# Antibody variants against a Capnocytophaga HTH protein

The target is an HTH cro/C1-type domain-containing protein from Capnocytophaga.

Target sequence: MISRIYLTFAIRNETKKKQSSEIKIKAKRKMRVVKIKNEVLEKLKEDERAIAHLFLKTNVPITTLKRWITANDEKLTMYGVLLAISEITQTEITEIVEIEES

Starting antibody Fv, numbered sequentially along each chain: VH: EVQLVQSGGDLVQPGGSLRLSCAVSGFTVSDYPMTWVRQAPGRGLEWVSLIGIGGRTNYADSVKGRFTISRDNSKNTLYLQMNSLRVEDTAVYYCARGRSKGWGPTALAYWGQGTLVTVSS VL: DIQMTQSPSALSASVGDRVTITCQASQDLFKYVNWYQQKPGKAPKLLIYDSSKLHTGVPSRFSGGGSGTDFTFTISSLQPEDIATYYCHQDLVLPYTFGQGTKVELK

This is the structural model for those sequences.
């Protein structure tokens, strides 16, 4: 069960105006966020083979994967991406991610 | 000097069990992904199993549910527990290690000497 | 699963001949193909990794190349000690797979 699912509920507000956006942003600051552990990111960043593997498994362009890894983008925690990271690193998903409070 | 010394090969009946050992030296068994590869008589090489640094295990479909890869750091030894053996499991089994440290398997630079497992009724 | 298809399955050549073996993958492997030599009764020996990189201690008459789906392995001048079976191998996507082997014999 991935905490990113909570964040997708924020999408409902395209109509609810720009004024209510600030309130949701402040409420969002209390939510827990799933992120890739820094030690995993650092090793992925320099591992050309791992990135090639991620491309083959996810069909995400290599340049996009490199940007996500550099920024610890939330899209790295999409299930298919986590499975690919887990496979190439031979590490269980629970050891790849950590929970941050924002 | 990296060395992989294998033991535990035998003649067993179908349905039997056997544990292969691969004692390693020159590195710590948990610092590298470790691999089992087998070769049936007169046949090519077949990947069997992998244990990653974090302990995740992977198996070829032909052995999944029957074989278990493991390691024991105190003995610096890799194991392959083989249960419910079949005639088609007859092969020389090799343990192997990749050329470099890392999470994933790499080119297999270091190999054990191989041990013969014969499954025959 | 990624199939690795080697050609030829066997060949005979004379000392000094140039020998070329090909390996075709069913999916793009980038450069992540390795080559092994195996003599009867012995474990495989790594020769080439990442398509074209020579493993430490391997003679320079051995070389590799290719990327994507088509890979080559070459012995520039066959020596008697090169009589062996040669295998390509991919280590990019589980299950990691080997080619079926190419037996090189002396003519």
């Amino acid at each position: 069960m991935i905490s990113r699912i909570y964040l997708t509920f924020a999408i409902r507000n395209e109509t609810k105006k720009k004024q209510s956006s600030e309130i949701k942003i402040k409420a969002k600051r209390k939510m827990r966020v799933v992120k890739i552990k820094n030690e995993v990111l650092e090793k992925l960043k320099e591992d050309e083979r791992a990135i090639a593997h991620l491309f083959l498994k996810t069909n995400v362009p290599i340049t996009t994967l490199k940007r996500w890894i550099t920024a610890n983008d939330e899209k790295l925690t999409m299930y298919g991406v986590l499975l690919a990271i887990s496979e190439i690193t031979q590490t269980e998903i629970t050891e790849i991610v950590e929970i941050e409070e924002s | 000097e990296v060395q992989l010394v294998q033991s535990g090969g035998d003649l067993v009946q179908p349905g039997g069990s056997l544990r292969l050992s691969c004692a390693v030296s020159g590195f710590t068994v948990s610092d590298y992904p470790m691999t089992w590869v087998r070769q049936a008589p007169g046949r090519g090489l077949e990947w069997v199993s992998l244990i990653g640094i974090g302990g995740r295990t992977n198996y070829a479909d032909s052995v999944k549910g029957r074989f278990t890869i493991s390691r024991d750091n105190s003995k610096n030894t890799l194991y392959l527990q083989m249960n419910s053996l079949r005639v088609e499991d007859t092969a020389v089994y090799y343990c192997a290690r990749g050329r470099s440290k890392g999470w994933g398997p790499t080119a297999l630079a270091y190999w054990g000497q191989g041990t013969l497992v014969t499954v025959s009724s | 699963d990624i199939q690795m298809t080697q050609s030829p399955s066997a060949l005979s050549a004379s000392v000094g001949d140039r020998v070329t073996i090909t390996c075709q993958a069913s999916q793009d492997l980038f450069k992540y193909v390795n080559w092994y030599q195996q003599k009867p009764g012995k474990a495989p020996k790594l020769l080439i990794y990442d398509s074209s990189k020579l493993h430490t201690g391997v003679p320079s008459r051995f070389s590799g190349g290719g990327s994507g789906t088509d890979f080559t392995f070459t012995i520039s001048s066959l020596q008697p000690e090169d009589i062996a079976t040669y295998y390509c191998h991919q280590d990019l996507v589980l299950p990691y797979t080997f080619g079926q082997g190419t037996k090189v014999e002396l003519k």

None of these binders has been made or assayed, so every structure and binding effect is a prediction.

## Variant 1: light-chain L92E

Relative to the starting design, L92E is predicted to make a much poorer binder. Leu92, in CDR-L3, lies against target Arg49, Ala52, His53 and Leu56, and its backbone hydrogen-bonds to His53. With glutamate, the complex cannot be modelled reliably. Burying a carboxylate against this partly nonpolar helix face is probably too costly.

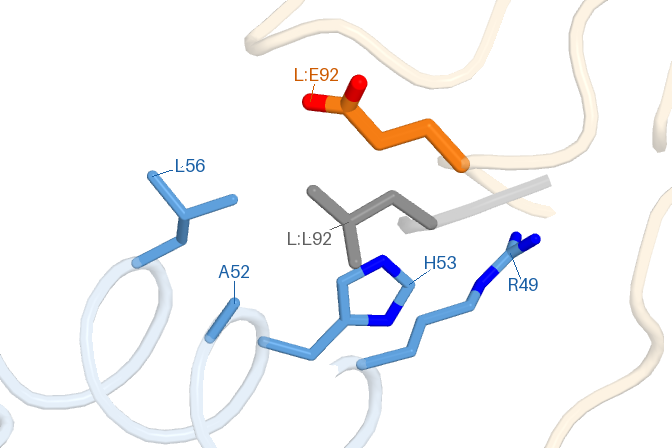
Light-chain L92E near target Arg49, Ala52, His53 and Leu56, with the old side chain gray, the new one orange and target residues blue. Only one of the repeated predictions is pictured each time, with dashes for its possible hydrogen bonds; some don't hold up in repeat predictions, and the text doesn't count them.

## Variant 2: heavy-chain G104F

The G104F form is predicted to grip the target less tightly. Gly104, in CDR-H3, only grazes target Arg49 and Ile88, whereas phenylalanine rests on Glu87, Ile88 and Gln90. Contacts appear elsewhere, but backbone hydrogen bonds from heavy-chain Pro105 to target Arg49 and from light-chain Leu94 to target Glu87 disappear. The ring may fit only by displacing its neighbours.

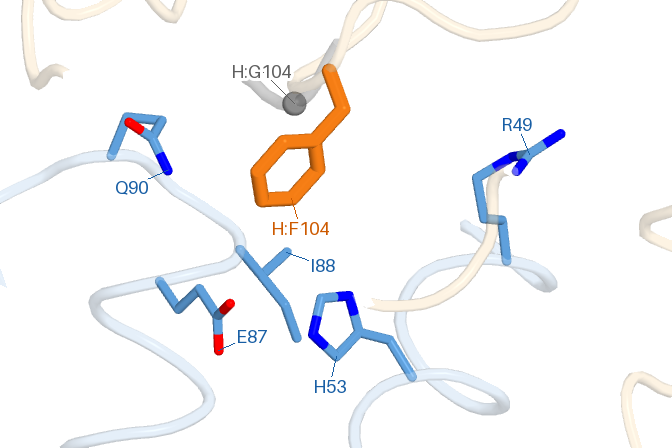
Heavy-chain G104F with target Arg49, His53, Glu87, Ile88 and Gln90.

## Variant 3: heavy-chain L50V/G54S

With L50V/G54S included, the binder is expected to underperform the running best, still the starting design. In CDR-H2, Ser54 gains a hydrogen bond to the backbone of target Gln90, but the shorter Val50 scarcely reaches that residue, which leucine pressed against. Heavy-chain Arg56 also loses its bond to the target Ser86 backbone. This variant alone cannot separate the two changes.

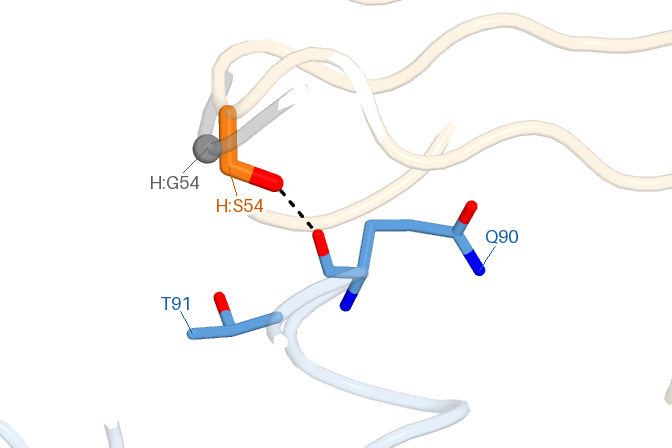
Heavy-chain G54S with target Gln90 and Thr91.

## Variant 4: light-chain Y32D

Relative to the running best, Y32D makes a far poorer binder in the prediction. Tyr32, in CDR-L1, covers target Arg49 and Ala52 and hydrogen-bonds to the Arg49 backbone. Aspartate gives no dependable binding arrangement. Although its charge complements arginine, it probably lacks the reach and surface to replace tyrosine.

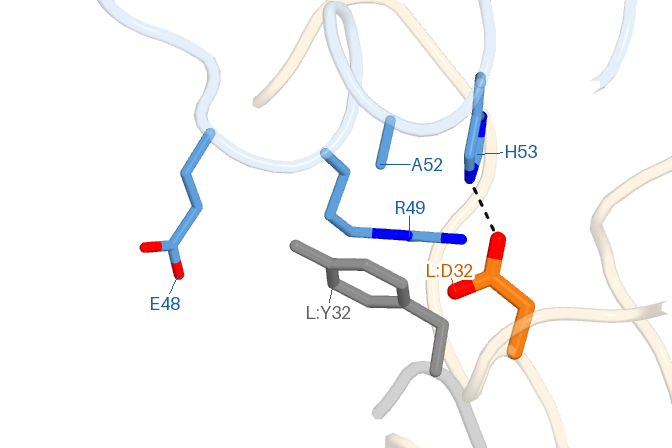
Light-chain Y32D with target Glu48, Arg49, Ala52 and His53.

## Variant 5: heavy-chain W103D/P105W

The W103D/P105W form has a much looser predicted grip. Trp103, in CDR-H3, spreads over target Val40, Lys43, Leu44 and Thr89, while aspartate merely brushes Lys43. Trp105 makes no lasting contact and forfeits proline's backbone hydrogen bond to target Arg49. Either loss could matter, and the new tryptophan does not appear to substitute for the old.

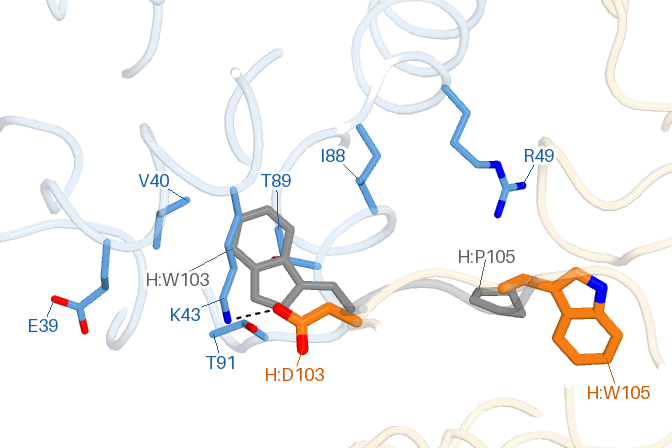
Heavy-chain W103D/P105W with nearby target residues, including Val40, Lys43, Arg49 and Thr89.

## Variant 6: heavy-chain G54S

With G54S alone, the binder is expected to outbind the running best. Glycine has no stable target contact, whereas serine hydrogen-bonds to the backbone of target Gln90 without disturbing other contacts. A small polar side chain seems well suited to this target loop. The comparison also implicates L50V in variant 3's decline. G54S is carried forward.

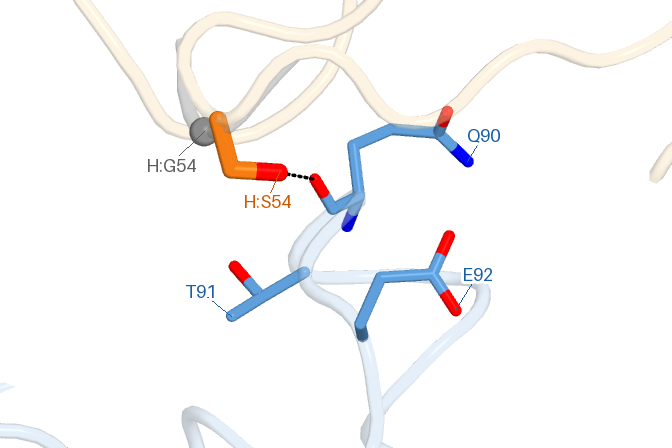
Heavy-chain G54S with target Gln90, Thr91 and Glu92.

## Variant 7: heavy-chain W103F

Relative to the running best, W103F yields a poorer predicted binder. Phenylalanine keeps target Lys43, Leu44 and Thr89, leaves Val40, and reaches Asp47, Ala50 and Ile88. Heavy-chain Pro105 loses its backbone bond to target Arg49, although light-chain Tyr96 gains a hydrogen bond there. The smaller ring may reseat the loop less favorably, despite its wider spread of contacts.

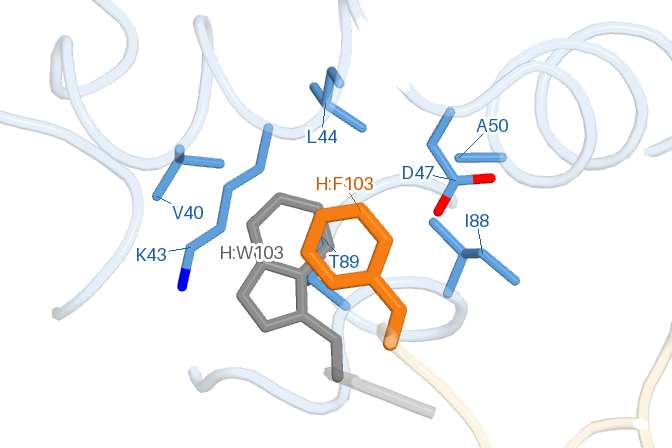
Heavy-chain W103F with target Val40, Lys43, Leu44, Asp47, Ala50, Ile88 and Thr89.

## Variant 8: light-chain Y32R

The Y32R form is computed to grip the target far less tightly. Tyrosine's packing and hydrogen bond at target Arg49 give way to an uncertain complex. Repulsion between the arginines may contribute, but negatively charged aspartate also fares badly, which points to loss of the tyrosine itself.

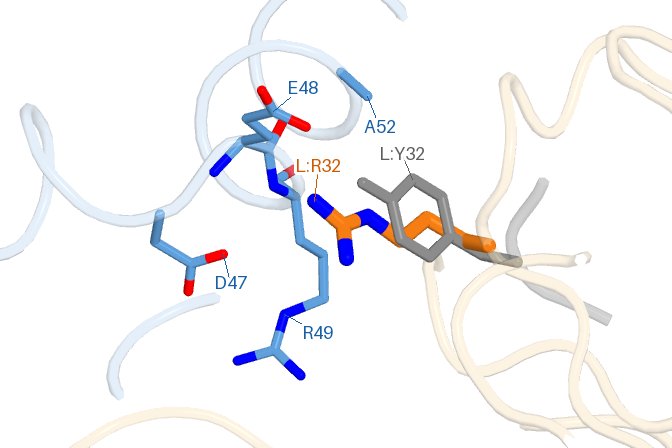
Light-chain Y32R with target Asp47, Glu48, Arg49 and Ala52.

## Variant 9: heavy-chain G102D

With G102D included, predicted binding tracks the running best closely. Neither glycine nor aspartate holds a contact with the target, so this CDR-H3 position probably accommodates the charge in solvent. The change is not retained.

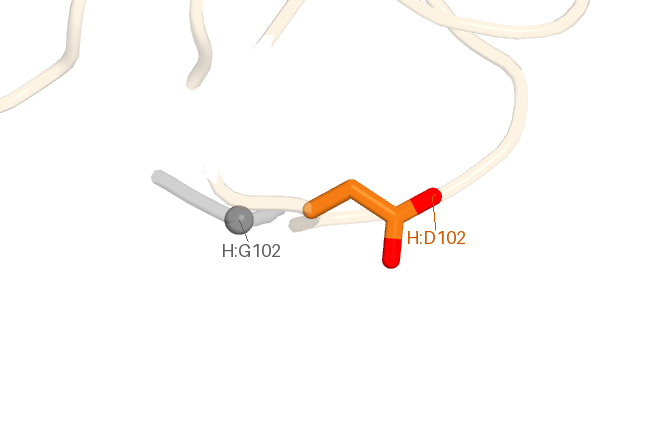
Heavy-chain G102D, with no target residue close enough to draw.

## Variant 10: heavy-chain G104E/P105L

Relative to the running best, G104E/P105L is predicted to make a better binder. Where glycine only skimmed target Ile88 and Gln90, Glu104 leans on Ile88 and forms a salt bridge with Arg49, though it also approaches the like-charged Asp47. Leu105 preserves proline's backbone hydrogen bond to target Arg49, while heavy-chain Trp103 leaves target Leu44. The salt bridge may help, but neither change is tried alone. Both are carried forward.

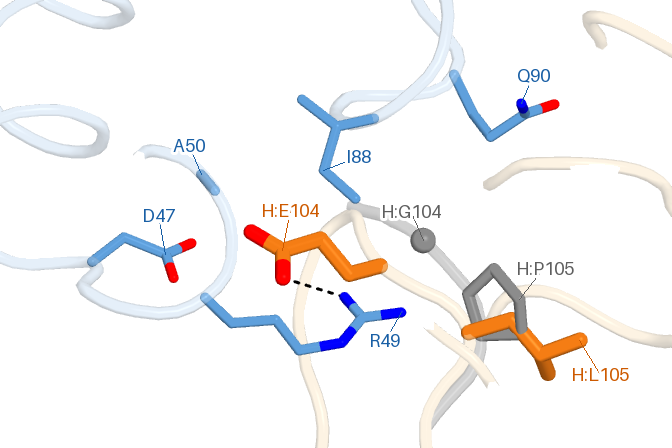
Heavy-chain G104E/P105L with target Asp47, Arg49, Ala50, Ile88 and Gln90.

## Variant 11: light-chain D91E

The D91E form grips less tightly in the model. Asp91, in CDR-L3, holds target Arg49 through a backbone hydrogen bond and a salt bridge. Glutamate keeps only the backbone bond, and heavy-chain Glu104 slips off target Ile88. The charge is unchanged, so the extra methylene probably misplaces the carboxylate.

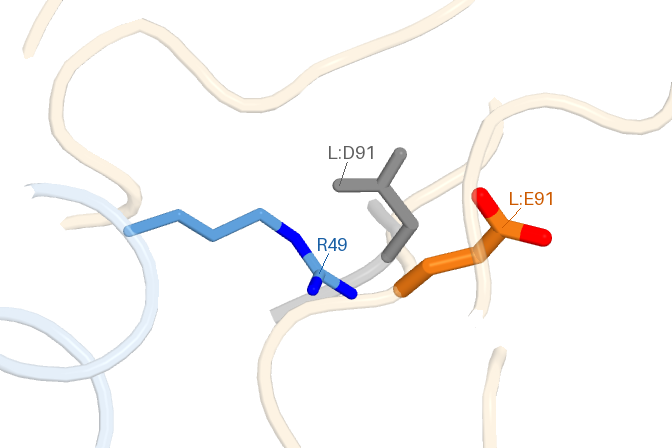
Light-chain D91E with target Arg49.

## Variant 12: heavy-chain L50F/S54R

With L50F/S54R included, the binder is expected to stay level with the running best. Phe50 rests against target Gln90 as leucine does. Arg54 gives up serine's hydrogen bond and makes only glancing contact with target Gln90 and Thr91, while heavy-chain Glu104 gains packing on target Arg49. The changes may be individually neutral or may offset each other. Neither is kept.

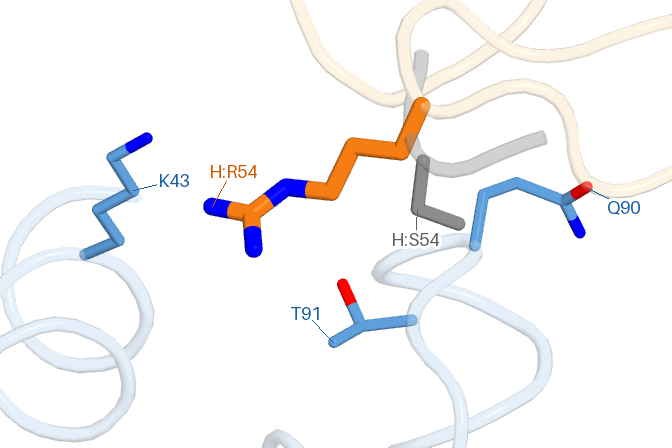
Heavy-chain S54R with target Lys43, Gln90 and Thr91.

## Variant 13: light-chain Y32G

Relative to the running best, Y32G makes a far poorer predicted binder. Glycine removes the side chain that covers target Arg49 and Ala52, and no trustworthy complex emerges. Since it adds no charge, this strengthens the inference that the interface depends on tyrosine's shape and hydrogen bonding.

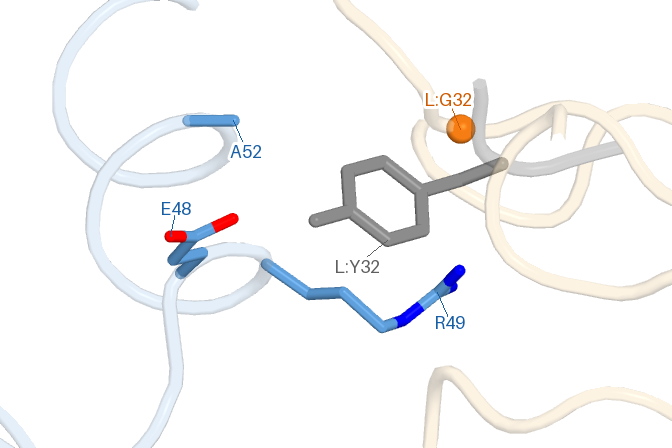
Light-chain Y32G with target Glu48, Arg49 and Ala52.

## Variant 14: light-chain S52N

The S52N form is predicted to grip about as tightly as the running best. This CDR-L2 position has no persistent target contact with either residue, so exchanging small polar side chains plausibly matters little. Serine stays.

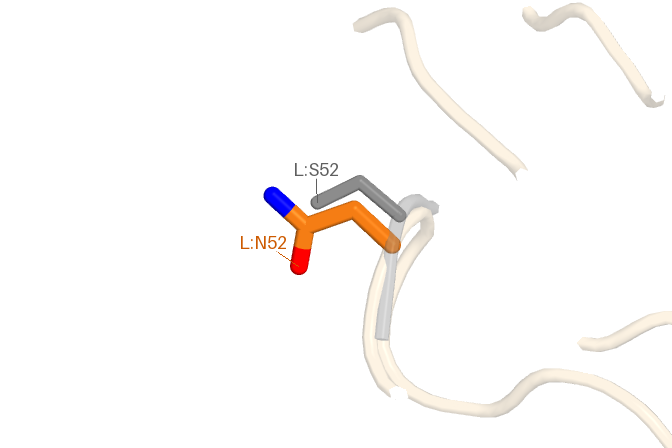
Light-chain S52N, with no target residue within drawing range.

## Variant 15: heavy-chain P33N

With P33N included, the binder is expected to outbind the running best. Pro33, in CDR-H1, makes no steady contact, and asparagine only just reaches target Gln90, too little to explain the gain directly.

Elsewhere, heavy-chain Trp103 and Leu105 settle onto target Ile88, and light-chain Asp50 forms a salt bridge with target Arg49. Heavy-chain Glu104 loses its own salt bridge and its Ile88 contact, and Trp103 leaves target Val40. Replacing the rigid proline may allow the neighbouring loops a better fit. P33N is carried forward.

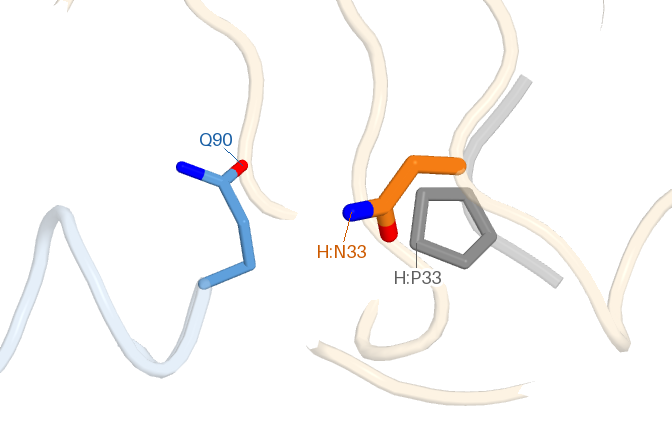
Heavy-chain P33N with target Gln90.

## Variant 16: light-chain F30G/L94Q

Relative to the running best, F30G/L94Q is computed to make a much poorer binder. Phe30, in CDR-L1, lies on target Ala52, Phe55 and Ile62, and glycine abandons this hydrophobic patch. Gln94, in CDR-L3, retains leucine's packing and backbone hydrogen bond at target Glu87. Light-chain Asp50 also loses its salt bridge to target Arg49. The missing ring is the likelier cause, although no variant isolates it.

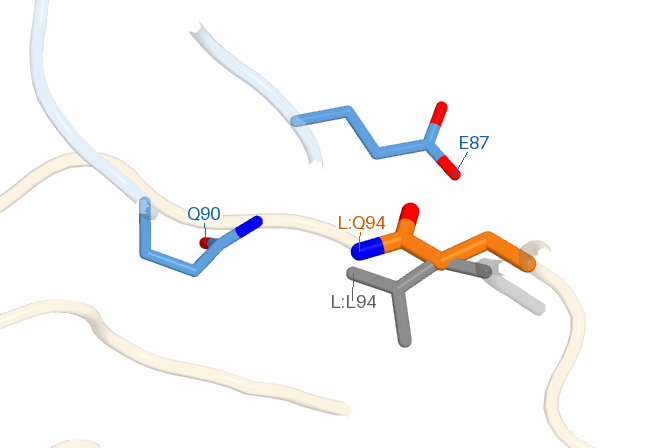
Light-chain L94Q with target Glu87 and Gln90.

## Variant 17: light-chain D28F

The D28F form has roughly the same predicted grip as the running best. Aspartate and phenylalanine alike only graze target Leu56 from the edge of CDR-L1. The ring is probably too peripheral to bury useful surface, and the change is not kept.

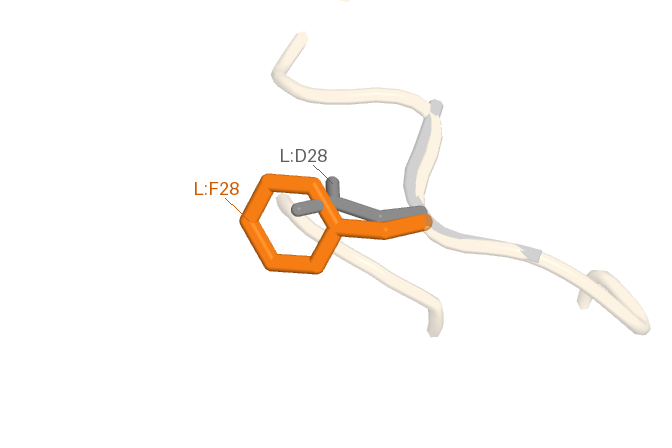
Light-chain D28F, with no target residue near enough to show.

## The final design

The best design overall is variant 15, carrying heavy-chain P33N/G54S/G104E/P105L and an unchanged light chain. It is predicted to bind far better than the starting design, with a confidently modelled interface.

Final sequence: VH: EVQLVQSGGDLVQPGGSLRLSCAVSGFTVSDYNMTWVRQAPGRGLEWVSLIGISGRTNYADSVKGRFTISRDNSKNTLYLQMNSLRVEDTAVYYCARGRSKGWELTALAYWGQGTLVTVSS VL: DIQMTQSPSALSASVGDRVTITCQASQDLFKYVNWYQQKPGKAPKLLIYDSSKLHTGVPSRFSGGGSGTDFTFTISSLQPEDIATYYCHQDLVLPYTFGQGTKVELK

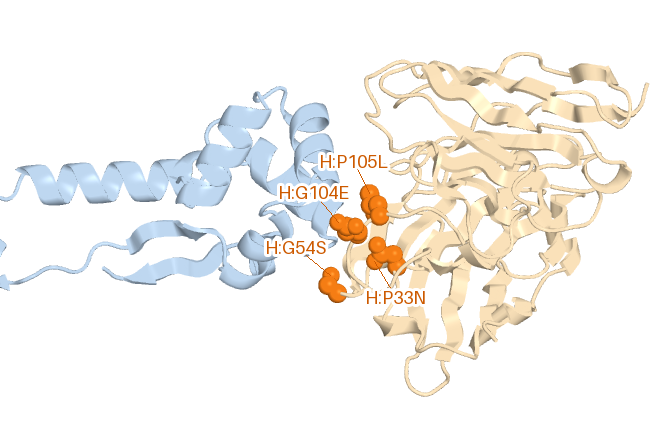
The final complex, with the target pale blue, the binder pale orange and side chains that differ from the start shown as orange spheres.

## What the predictions favor

Target Arg49 is the centre of the interface. The predictions favor surrounding it with light-chain Tyr32, carboxylates at light-chain Asp50 and Asp91, and a backbone hydrogen bond from heavy-chain position 105. Geometry appears to matter as much as charge, since glutamate does not substitute for Asp91.

The neighbouring target surface, formed by Ala52, His53, Phe55, Leu56 and Ile62, suits nonpolar side chains such as light-chain Leu92 and probably Phe30. Target Lys43, Ile88 and Thr89 favor the large ring of heavy-chain Trp103. Beside it, Glu104 and Leu105 help as a pair, though Glu104's salt bridge is absent from the final model.

Around target Gln90, the predictions favor heavy-chain serine over glycine at 54, asparagine over proline at 33, and a side chain larger than valine at 50. Heavy-chain Arg56 and Asn58 add hydrogen bonds to target Ser86 and Gln90, but are never varied.

The predictions argue against replacing light-chain Tyr32, charging light-chain position 92, shrinking heavy-chain Trp103 or placing phenylalanine at heavy-chain position 104. The changes tried at heavy-chain 102 and light-chain 28 and 52, all peripheral positions, make little predicted difference.